# Editing a minibinder against a YigZ family protein

The target is a YigZ family protein from Mycoplasmopsis, possibly a single domain of it.

Target sequence: MFFYEIDKSKFYGYKFKDISKEEIKTKIDFIKKEHKKATHICYACLIKKDLNIEGITSNDREPKGTSSNKIREVLLLKEKYNTLIVIVRYYGGIKLGVGNLSRTYKNMTLWTLED

Starting binder: DPARRAPDLEFRQIPVDIDGGETFTAVEGRTPSGRTFTFVTNDPDLTLEDMEAEVREMARRFQ

Here is the predicted structure of the unmutated complex.
């Protein structure tokens, strides 16, 4: 778990390695129980099986192109397969602009992968 | 011709069930060799064209 706070929004990053597509629901259900009051729970994973790749994303009502898409972009760049990244956000009452929000999800993913 | 781009892809939409209760949409791109690259999302604001672009980016990176 990695924690970051900006403009009263709080972000928690989780990494689950060696995950199958079928295990995603179990991991997300666990995170939802730990974070019942979270504003957004976003995630992405690149499932690789043989030569086939499936990019799975959930944006959870964040602005288009800002959350799960940024998580997926980092996973692609870092060639991280079968690794589920979940970013939990608590909205603190100060709007992040689309640019800051995108950077935060990108950085949260990078920091969570390295943690 | 130089292969500077994503491979030619045949696209189709497929049904998915990821986390039981949310509606996900998937677009699969298939190469002539039979490799598949699939983008799966529950974002209602993404168009089919947006999803195809993501599949092309995946295919371009891994060809």
């Amino acid at each position: 778990m990695f924690f970051y706070e900006i403009d009263k929004s709080k972000f928690y990053g989780y990494k689950f390695k060696d995950i199958s597509k079928e295990e995603i629901k179990t991991k997300i259900d666990f995170i939802k129980k730990e974070h019942k009051k979270a504003t957004h729970i976003c995630y992405a994973c690149l499932i690789k099986k043989d030569l086939n790749i499936e990019g799975i994303t959930s944006n959870d009502r964040e602005p288009k192109g800002t959350s799960s898409n940024k998580i997926r972009e980092v996973l692609l760049l870092k060639e991280k397969y079968n690794t589920l990244i979940v970013i939990v956000r608590y909205y603190g009452g100060i709007k992040l602009g689309v640019g800051n929000l995108s950077r935060t999800y990108k950085n949260m993913t990078l920091w969570t992968l390295e943690d | 011709d130089p292969a500077r781009r994503a491979p030619d892809l045949e696209f189709r939409q497929i049904p998915v069930d990821i986390d039981g209760g949310e509606t996900f949409t998937a677009v699969e791109g298939r190469t002539p060799s039979g490799r598949t690259f699939t983008f799966v999302t529950n974002d209602p604001d993404l168009t089919l064209e947006d999803m195809e672009a993501e599949v092309r980016e995946m295919a371009r990176r891994f060809q």

All structures and effects described here come from computation, not experiment.

## p.Asp50Glu and p.Glu54Met

Checked in silico, p.Asp50Glu with p.Glu54Met looks like an upgrade and gives the new working design. In the binder's helix, Glu50 keeps the salt bridge to target Lys64, while Met54 trades a bridge to target Arg72 for packing on Asn69. Binder Asp17 also pairs with target Lys21, and binder Glu57 meets target Leu76. The added packing may outweigh the lost bridge.

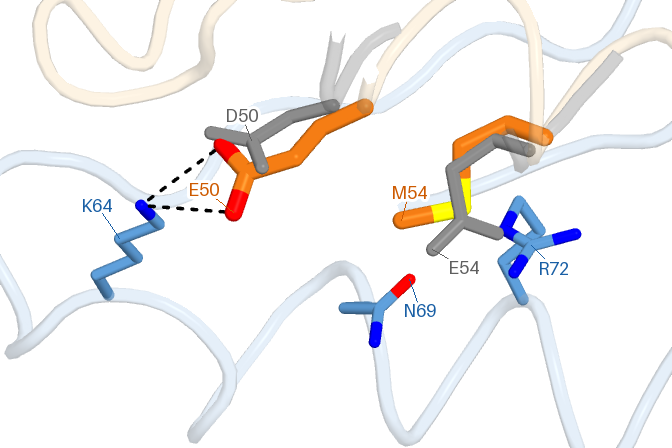
Binder edits p.Glu54Met and p.Asp50Glu, with old side chains gray, new ones orange, and target Lys64, Asn69 and Arg72 blue. Here and below, any dashes link polar atoms that lie close in one sampled model; the text goes by what most predictions agree on, which may be fewer bonds.

## p.Ile18Leu and p.Met58Ile

These edits likely leave complex formation unaffected, and neither is kept. Loop residue 18 shifts from target Ile56 to Lys21, and helix residue 58 adds target Ile53 to its Leu76 contact. Loss of the bridge from binder Asp17 to target Lys21 may offset any gain.

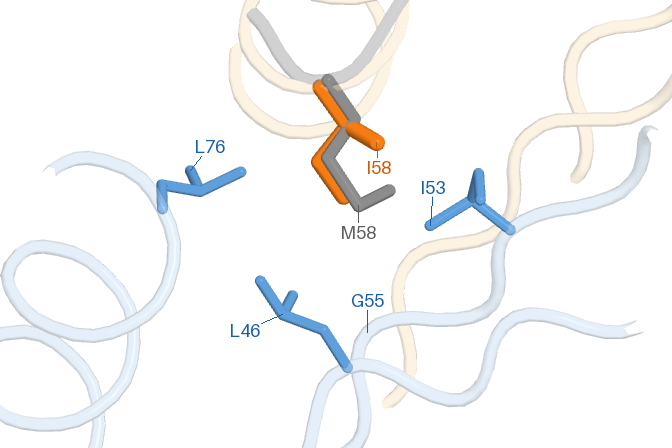
p.Met58Ile near target Ile53 and Leu76.

## p.Asp19Met, p.Asn42Asp, p.Arg61Tyr and p.Phe62Asn

Introduced together, these edits improve predicted affinity, and all are carried forward. Loop residue 19, which only grazed target Lys25, now packs on Ile24 and Ile56, plausibly a better match of hydrophobic surfaces. Asp42 preserves the hydrogen bonds to target Ser58 and Asn59. At the helix end, Tyr61 stays on target Leu76 but gives up arginine's polar contacts, while Asn62 hydrogen-bonds to target Tyr81. No edit can be credited alone.

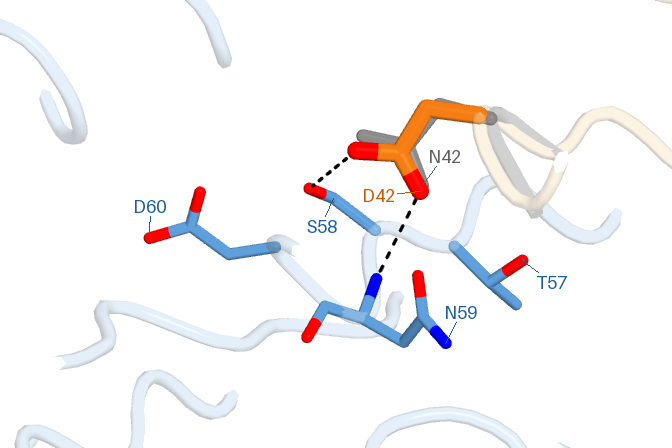
p.Asn42Asp beside target Ser58 and Asn59.

## p.Phe37Met, p.Phe39Leu, p.Glu57Met and p.Met58Ser

This variant is predicted to bind less strongly than the working design and is dropped. Without their rings, strand residues 37 and 39 only skim target Ile53 and Arg72, respectively. Met57 loses a salt bridge to target Arg72, and Ser58 exchanges packing on target Leu76 for a hydrogen bond to Arg72. Thinner hydrophobic coverage is a likely cause.

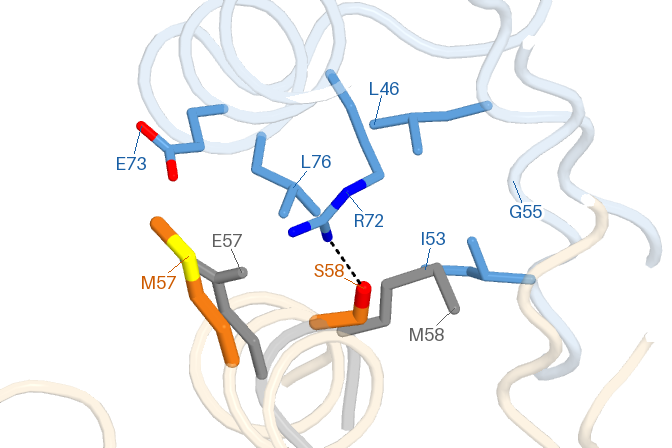
p.Glu57Met and p.Met58Ser near target Arg72, Glu73 and Leu76.

## p.Met19Arg, p.Phe24Tyr, p.Phe39Leu and p.Asp42Arg

Computed against the working design, the outcome is strongly negative for binding, and the edits are discarded. The replaced residues touched target Ile24, Ile56, Ser58, Asn59 and Arg72. The variant has no reliable placement on the target, so contacts cannot explain the result, though two new arginines may suit this lysine-rich surface poorly.

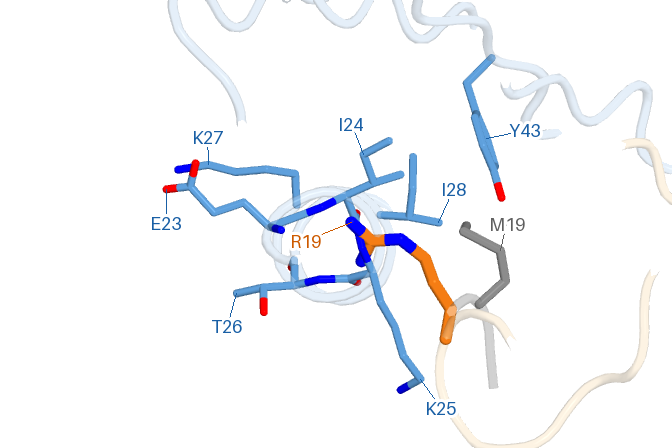
p.Met19Arg near target Ile24, Lys25 and Ile28, with the variant laid onto the earlier design's pose.

## p.Val40Glu and p.Glu50Lys

In silico, this pair looks like a downgrade and is not kept. Strand residue 40 gains a salt bridge to target Lys21 but brings a negative charge close to target Glu54, where valine packed. Lys50 cannot pair with target Lys64, and binder Leu46 loses that lysine too. Either charge mismatch could contribute.

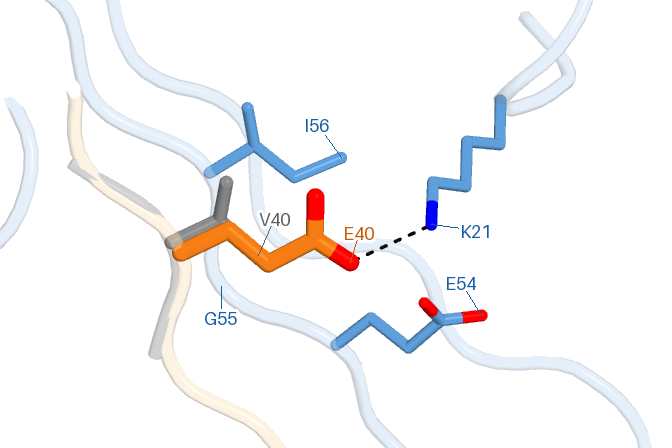
p.Val40Glu among target Lys21, Glu54 and Ile56.

## p.Asp8Glu, p.Ile18Leu, p.Val40Ile and p.Met58Ile

These edits likely make little difference to complex formation, so the working design stands. Ile40 repeats valine's packing on target Glu54 and Ile56, and Ile58 again adds target Ile53. Leu18, however, slips off target Lys21, and loop residue 8 makes no lasting contact in either form.

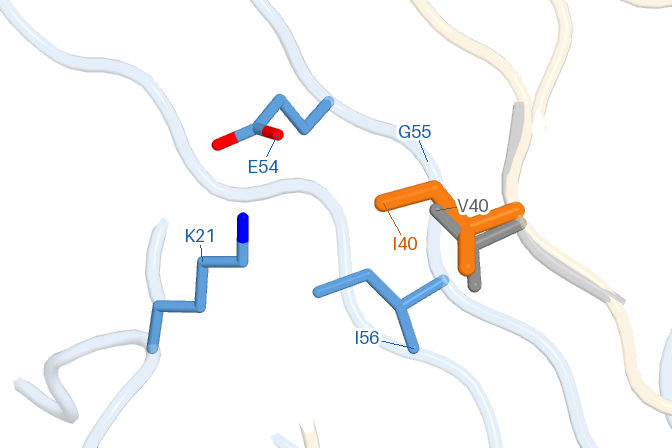
p.Val40Ile beside target Glu54 and Ile56.

## p.Val40Thr, p.Asp45Glu, p.Glu50Asp and p.Glu57Phe

With these edits, predicted affinity is compromised, and the variant is set aside. Thr40 adds a hydrogen bond to target Glu54, and Asp50 still pairs with target Lys64. Yet loop residue 45 loses its backbone hydrogen bond to that lysine, and Phe57 forfeits the bridge to target Arg72. Binder Met19 and Phe24 also lose contacts, so the cost may be spread widely.

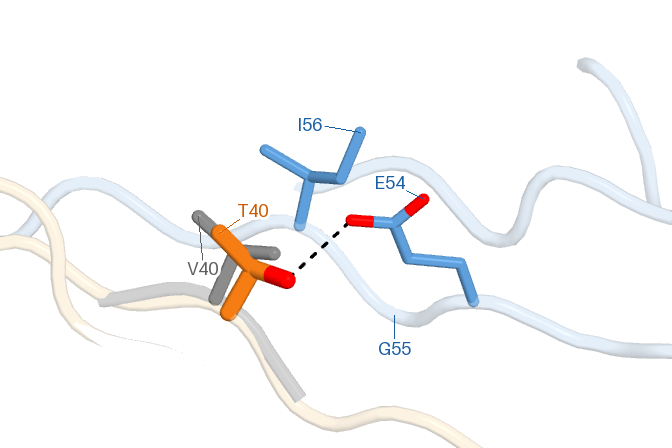
p.Val40Thr beside target Glu54 and Ile56.

## p.Ile18Leu, p.Gly20Pro, p.Val40Ile and p.Met58Ile

This variant is predicted to bind more strongly and becomes the working design. Pro20 packs on target Lys25, which glycine hardly reached. Around it, Leu18 covers target Lys21 and Ile56, Met19 moves onto target Lys25 and Ile28, and Glu22 pairs with target Lys32. Ile40 and Ile58 behave as before.

The other three edits gave no gain alongside p.Asp8Glu. That points to proline, whose ring may stiffen the loop in a useful shape, although it is never tested alone.

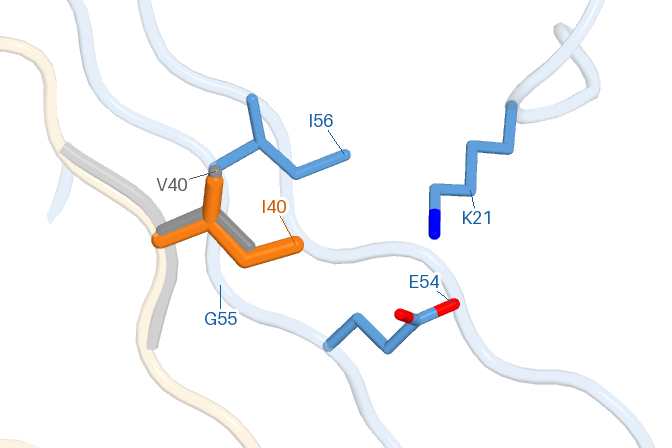
p.Val40Ile near target Lys21, Glu54 and Ile56.

## p.Glu50Asp and p.Ile58Val

The computed outcome is flat for binding, and neither edit is adopted. The shorter side chains do the same jobs: Asp50 pairs with target Lys64, and Val58 packs on target Ile53 and Leu76. Chemical character seems to matter more than length here.

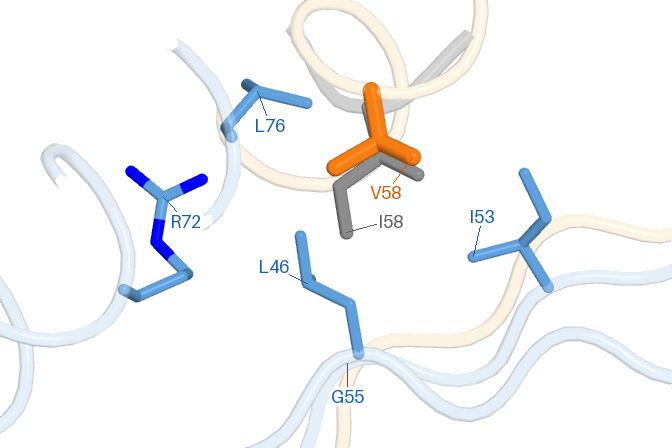
p.Ile58Val near target Ile53 and Leu76.

## p.Arg35Glu, p.Ile40Lys, p.Glu57Arg and p.Ile58Val

Checked in silico, this set looks like a major downgrade and is rejected. The binder sits differently on the target. Strand residue 35 loses target Leu51, Lys40 leaves target Ile56 and approaches the like-charged Lys21, and Arg57 cannot bridge to target Arg72. Val58 retains only target Ile53. The charge changes probably unsettle the fit.

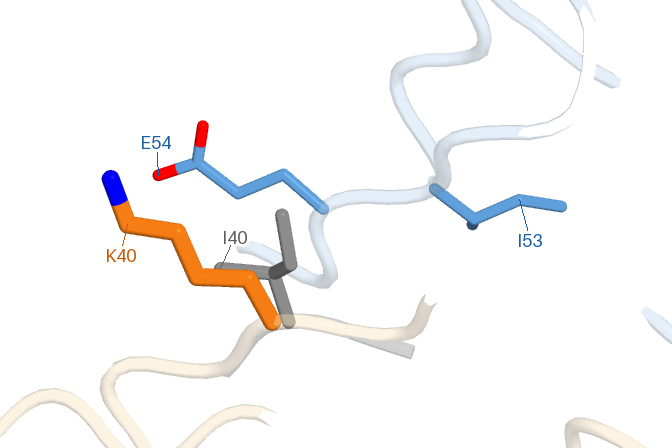
p.Ile40Lys near target Ile53 and Glu54, with the old binder laid onto the new pose.

## p.Phe39Leu and p.Glu57Gln

This pair likely leaves complex formation unchanged and is not retained. Leu39 only brushes target Thr57 and Arg72, where phenylalanine packed. Gln57 replaces the Arg72 salt bridge with a hydrogen bond and stays on target Leu76. New contacts from binder residues 42, 43 and 45 may compensate.

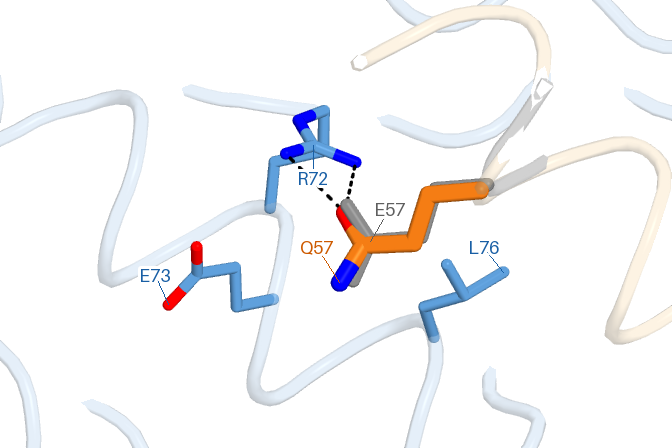
p.Glu57Gln beside target Arg72 and Leu76.

## p.Phe37Ala, p.Phe39Asp, p.Asp42Gln and p.Glu50Ser

Together these edits severely compromise predicted affinity and are dropped. Ala37 scarcely reaches target Ile53, Gln42 loses the hydrogen bond to target Asn59, and Ser50 abandons target Lys64. Asp39 and Ser50 both make polar contacts with target Arg72, apparently too little to offset those losses and a missing backbone bond between binder Thr36 and target Ile53.

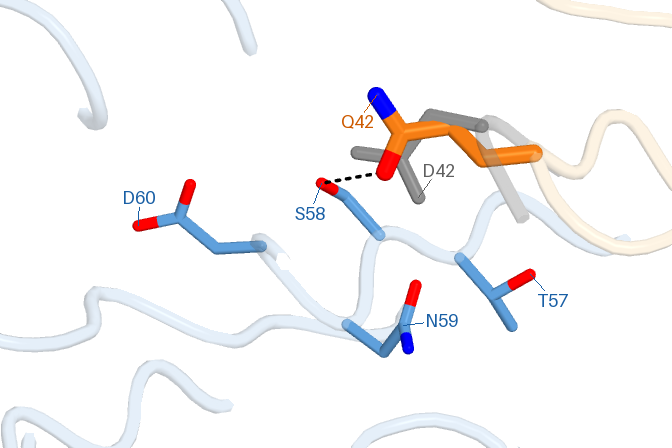
p.Asp42Gln beside target Ser58 and Asn59.

## p.Asp45Glu, p.Leu46Phe, p.Tyr61Phe and p.Asn62Ser

This variant is expected to bind about as strongly as the working design, which stays. Loop residues 45 and 46 still hold target Lys64, and Phe61 packs on target Leu76 as tyrosine did. Ser62 largely withdraws from target Ile53 and Tyr81, suggesting that these contacts contribute little at this position.

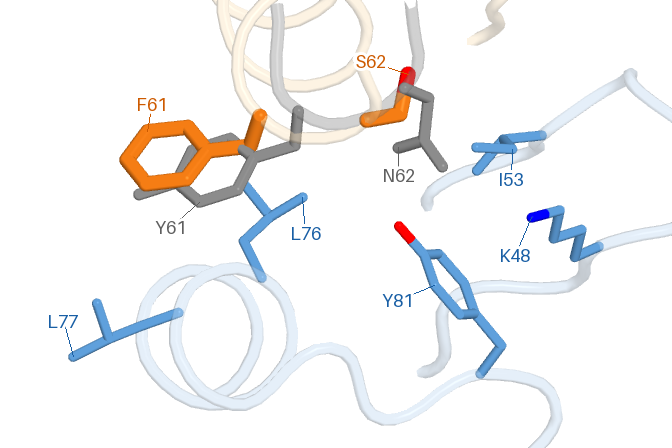
p.Asn62Ser and p.Tyr61Phe near target Ile53, Leu76 and Tyr81.

## p.Arg35Ile, p.Asp43Ser, p.Glu50Ile and p.Tyr61Gln

The computed outcome is sharply negative for binding, and nothing is carried forward. Ile35 packs on target Leu51 and Ile53 but cannot donate arginine's hydrogen bond to the Leu51 backbone. Ile50 loses the bridge to target Lys64, and Gln61 trades packing on target Leu76 for polar contacts. Loop residue 43 remains marginal, while binder Leu18 lets go of the target. Several losses probably add up.

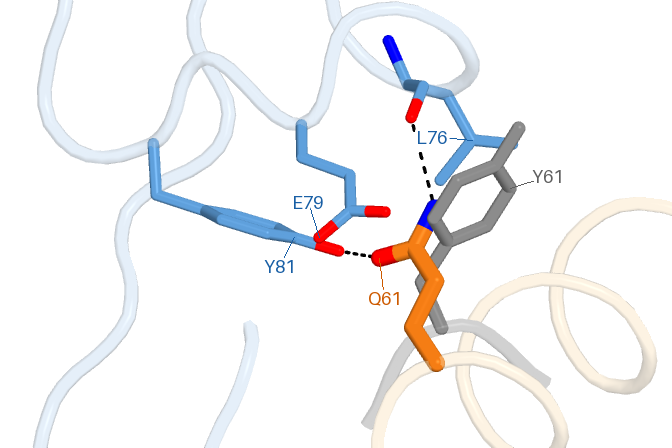
p.Tyr61Gln near target Leu76, Glu79 and Tyr81, with the old binder laid onto the new pose.

## p.Ile14Val, p.Glu22Val, p.Glu28Arg and p.Met51Lys

In silico, this set looks like a wash and is not kept. Val22 loses the salt bridge to target Lys32, while Arg28, on a neighboring binder strand, gains one to target Glu54; the two may cancel. Binder residues 14 and 51 have no stable target contact before or after.

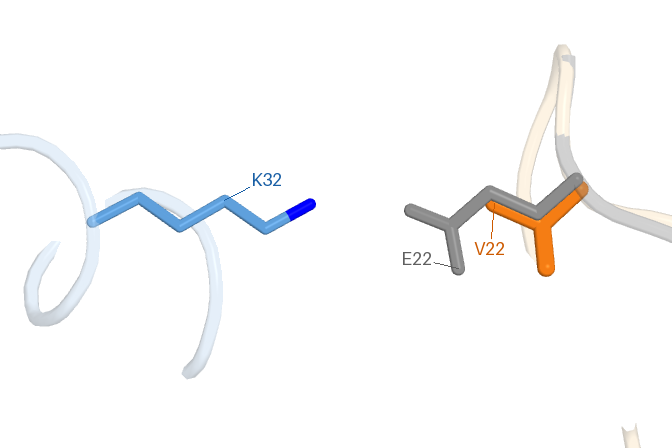
p.Glu22Val near target Lys32.

## p.Phe39Tyr and p.Asn62Gln

These edits likely have little effect on complex formation, and the working design stands. Tyr39 keeps the ring's packing and adds a hydrogen bond to target Thr57, and Gln62 adds one to target Lys48. Binder Ile40 loses a bond to target Thr57, however, and new hydrogen bonds may merely replace ones made with water.

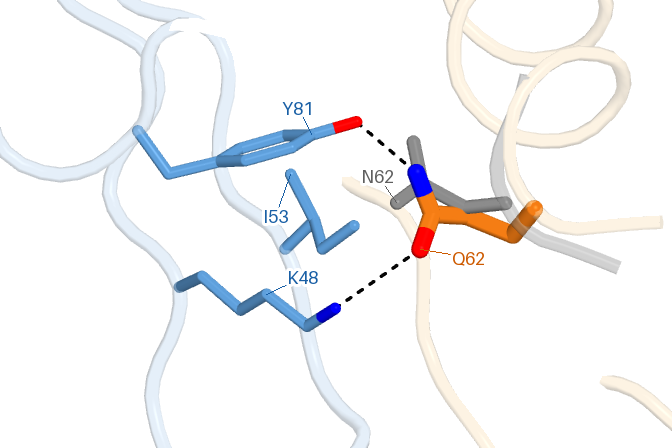
p.Asn62Gln among target Lys48, Ile53 and Tyr81.

## p.Met19Leu, p.Phe24Arg, p.Asp43Glu and p.Glu50Asp

Predicted affinity is compromised by this set, which is discarded. Leu19 loses methionine's hold on target Lys25 and Ile28. Loop residue 24 exchanges packing on target Ser58 for hydrogen bonds to Tyr43 and Thr57. Glu43 gains contacts around target Lys64 and Asp50 keeps its bridge there, so the lost loop packing is the likelier cause.

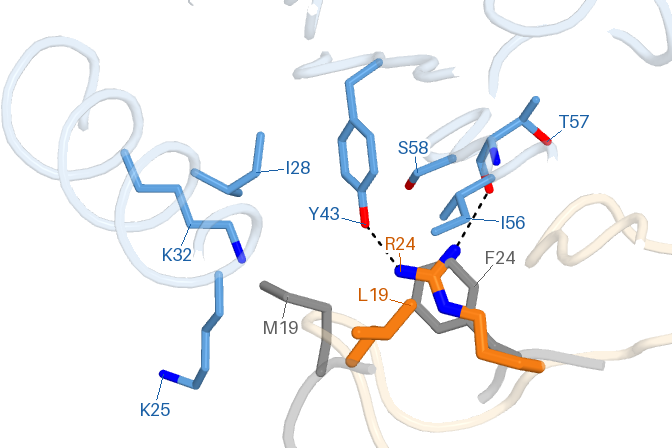
p.Met19Leu and p.Phe24Arg near target Lys25, Ile28, Tyr43 and Ser58.

## p.Phe24Leu, p.Leu46Phe, p.Glu57Gln and p.Asn62Gln

This variant is predicted to bind far less strongly and is rejected. Leu24 loses target Ser58, Phe46 only grazes target Lys64, Gln57 hydrogen-bonds to target Arg72 in place of a salt bridge, and Gln62 loses target Tyr81. The last three edits each appeared in neutral variants, which casts suspicion on p.Phe24Leu, though the combination could also be responsible.

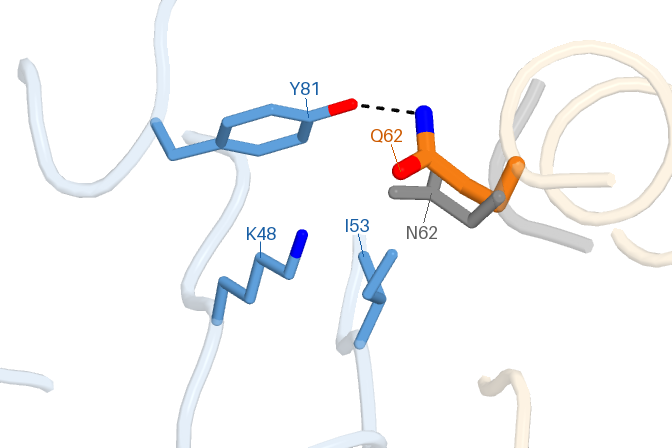
p.Asn62Gln near target Lys48, Ile53 and Tyr81.

## The final design and what the target favors

The best design overall is the working design established by p.Ile18Leu, p.Gly20Pro, p.Val40Ile and p.Met58Ile. It is predicted to bind far better than the starting binder, with a confidently modelled interface.

Final binder: DPARRAPDLEFRQIPVDLMPGETFTAVEGRTPSGRTFTFITDDPDLTLEEMEAMVREIARYNQ

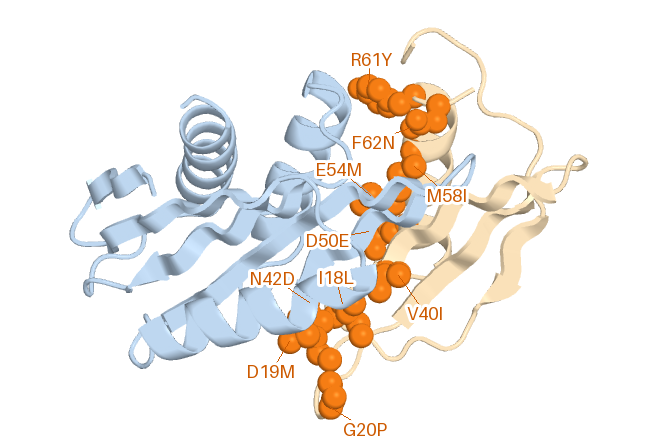
The final complex, with the target pale blue, the binder pale orange and side chains that differ from the start as orange spheres.

The predictions favor a binder strand, residues 35 to 41, that pairs its backbone with target Ile53, Gly55 and Thr57. Along it they favor Arg35 reaching target Leu51, Phe37 on target Ile53, and valine or isoleucine at 40 against target Ile56. Position 39 is more tolerant, accepting phenylalanine, tyrosine or leucine.

In the binder's loops, they favor Leu18, Met19 and Pro20 against target Lys21, Lys25 and Ile28, with Phe24 and Asp42 at target Ser58. In its helix, they favor an acid at 50 for target Lys64, methionine at 54 on target Asn69, and glutamate or glutamine at 57 for target Arg72. A hydrophobic residue at 58 and an aromatic one at 61 cover target Leu76.

The changes to avoid, each seen only alongside other edits, are charged or polar residues at 40, loss of the acid at 50, and replacement of Met19, Phe24, Arg35 or Phe37. Trading established packing for extra polar contacts is generally not rewarded in these predictions.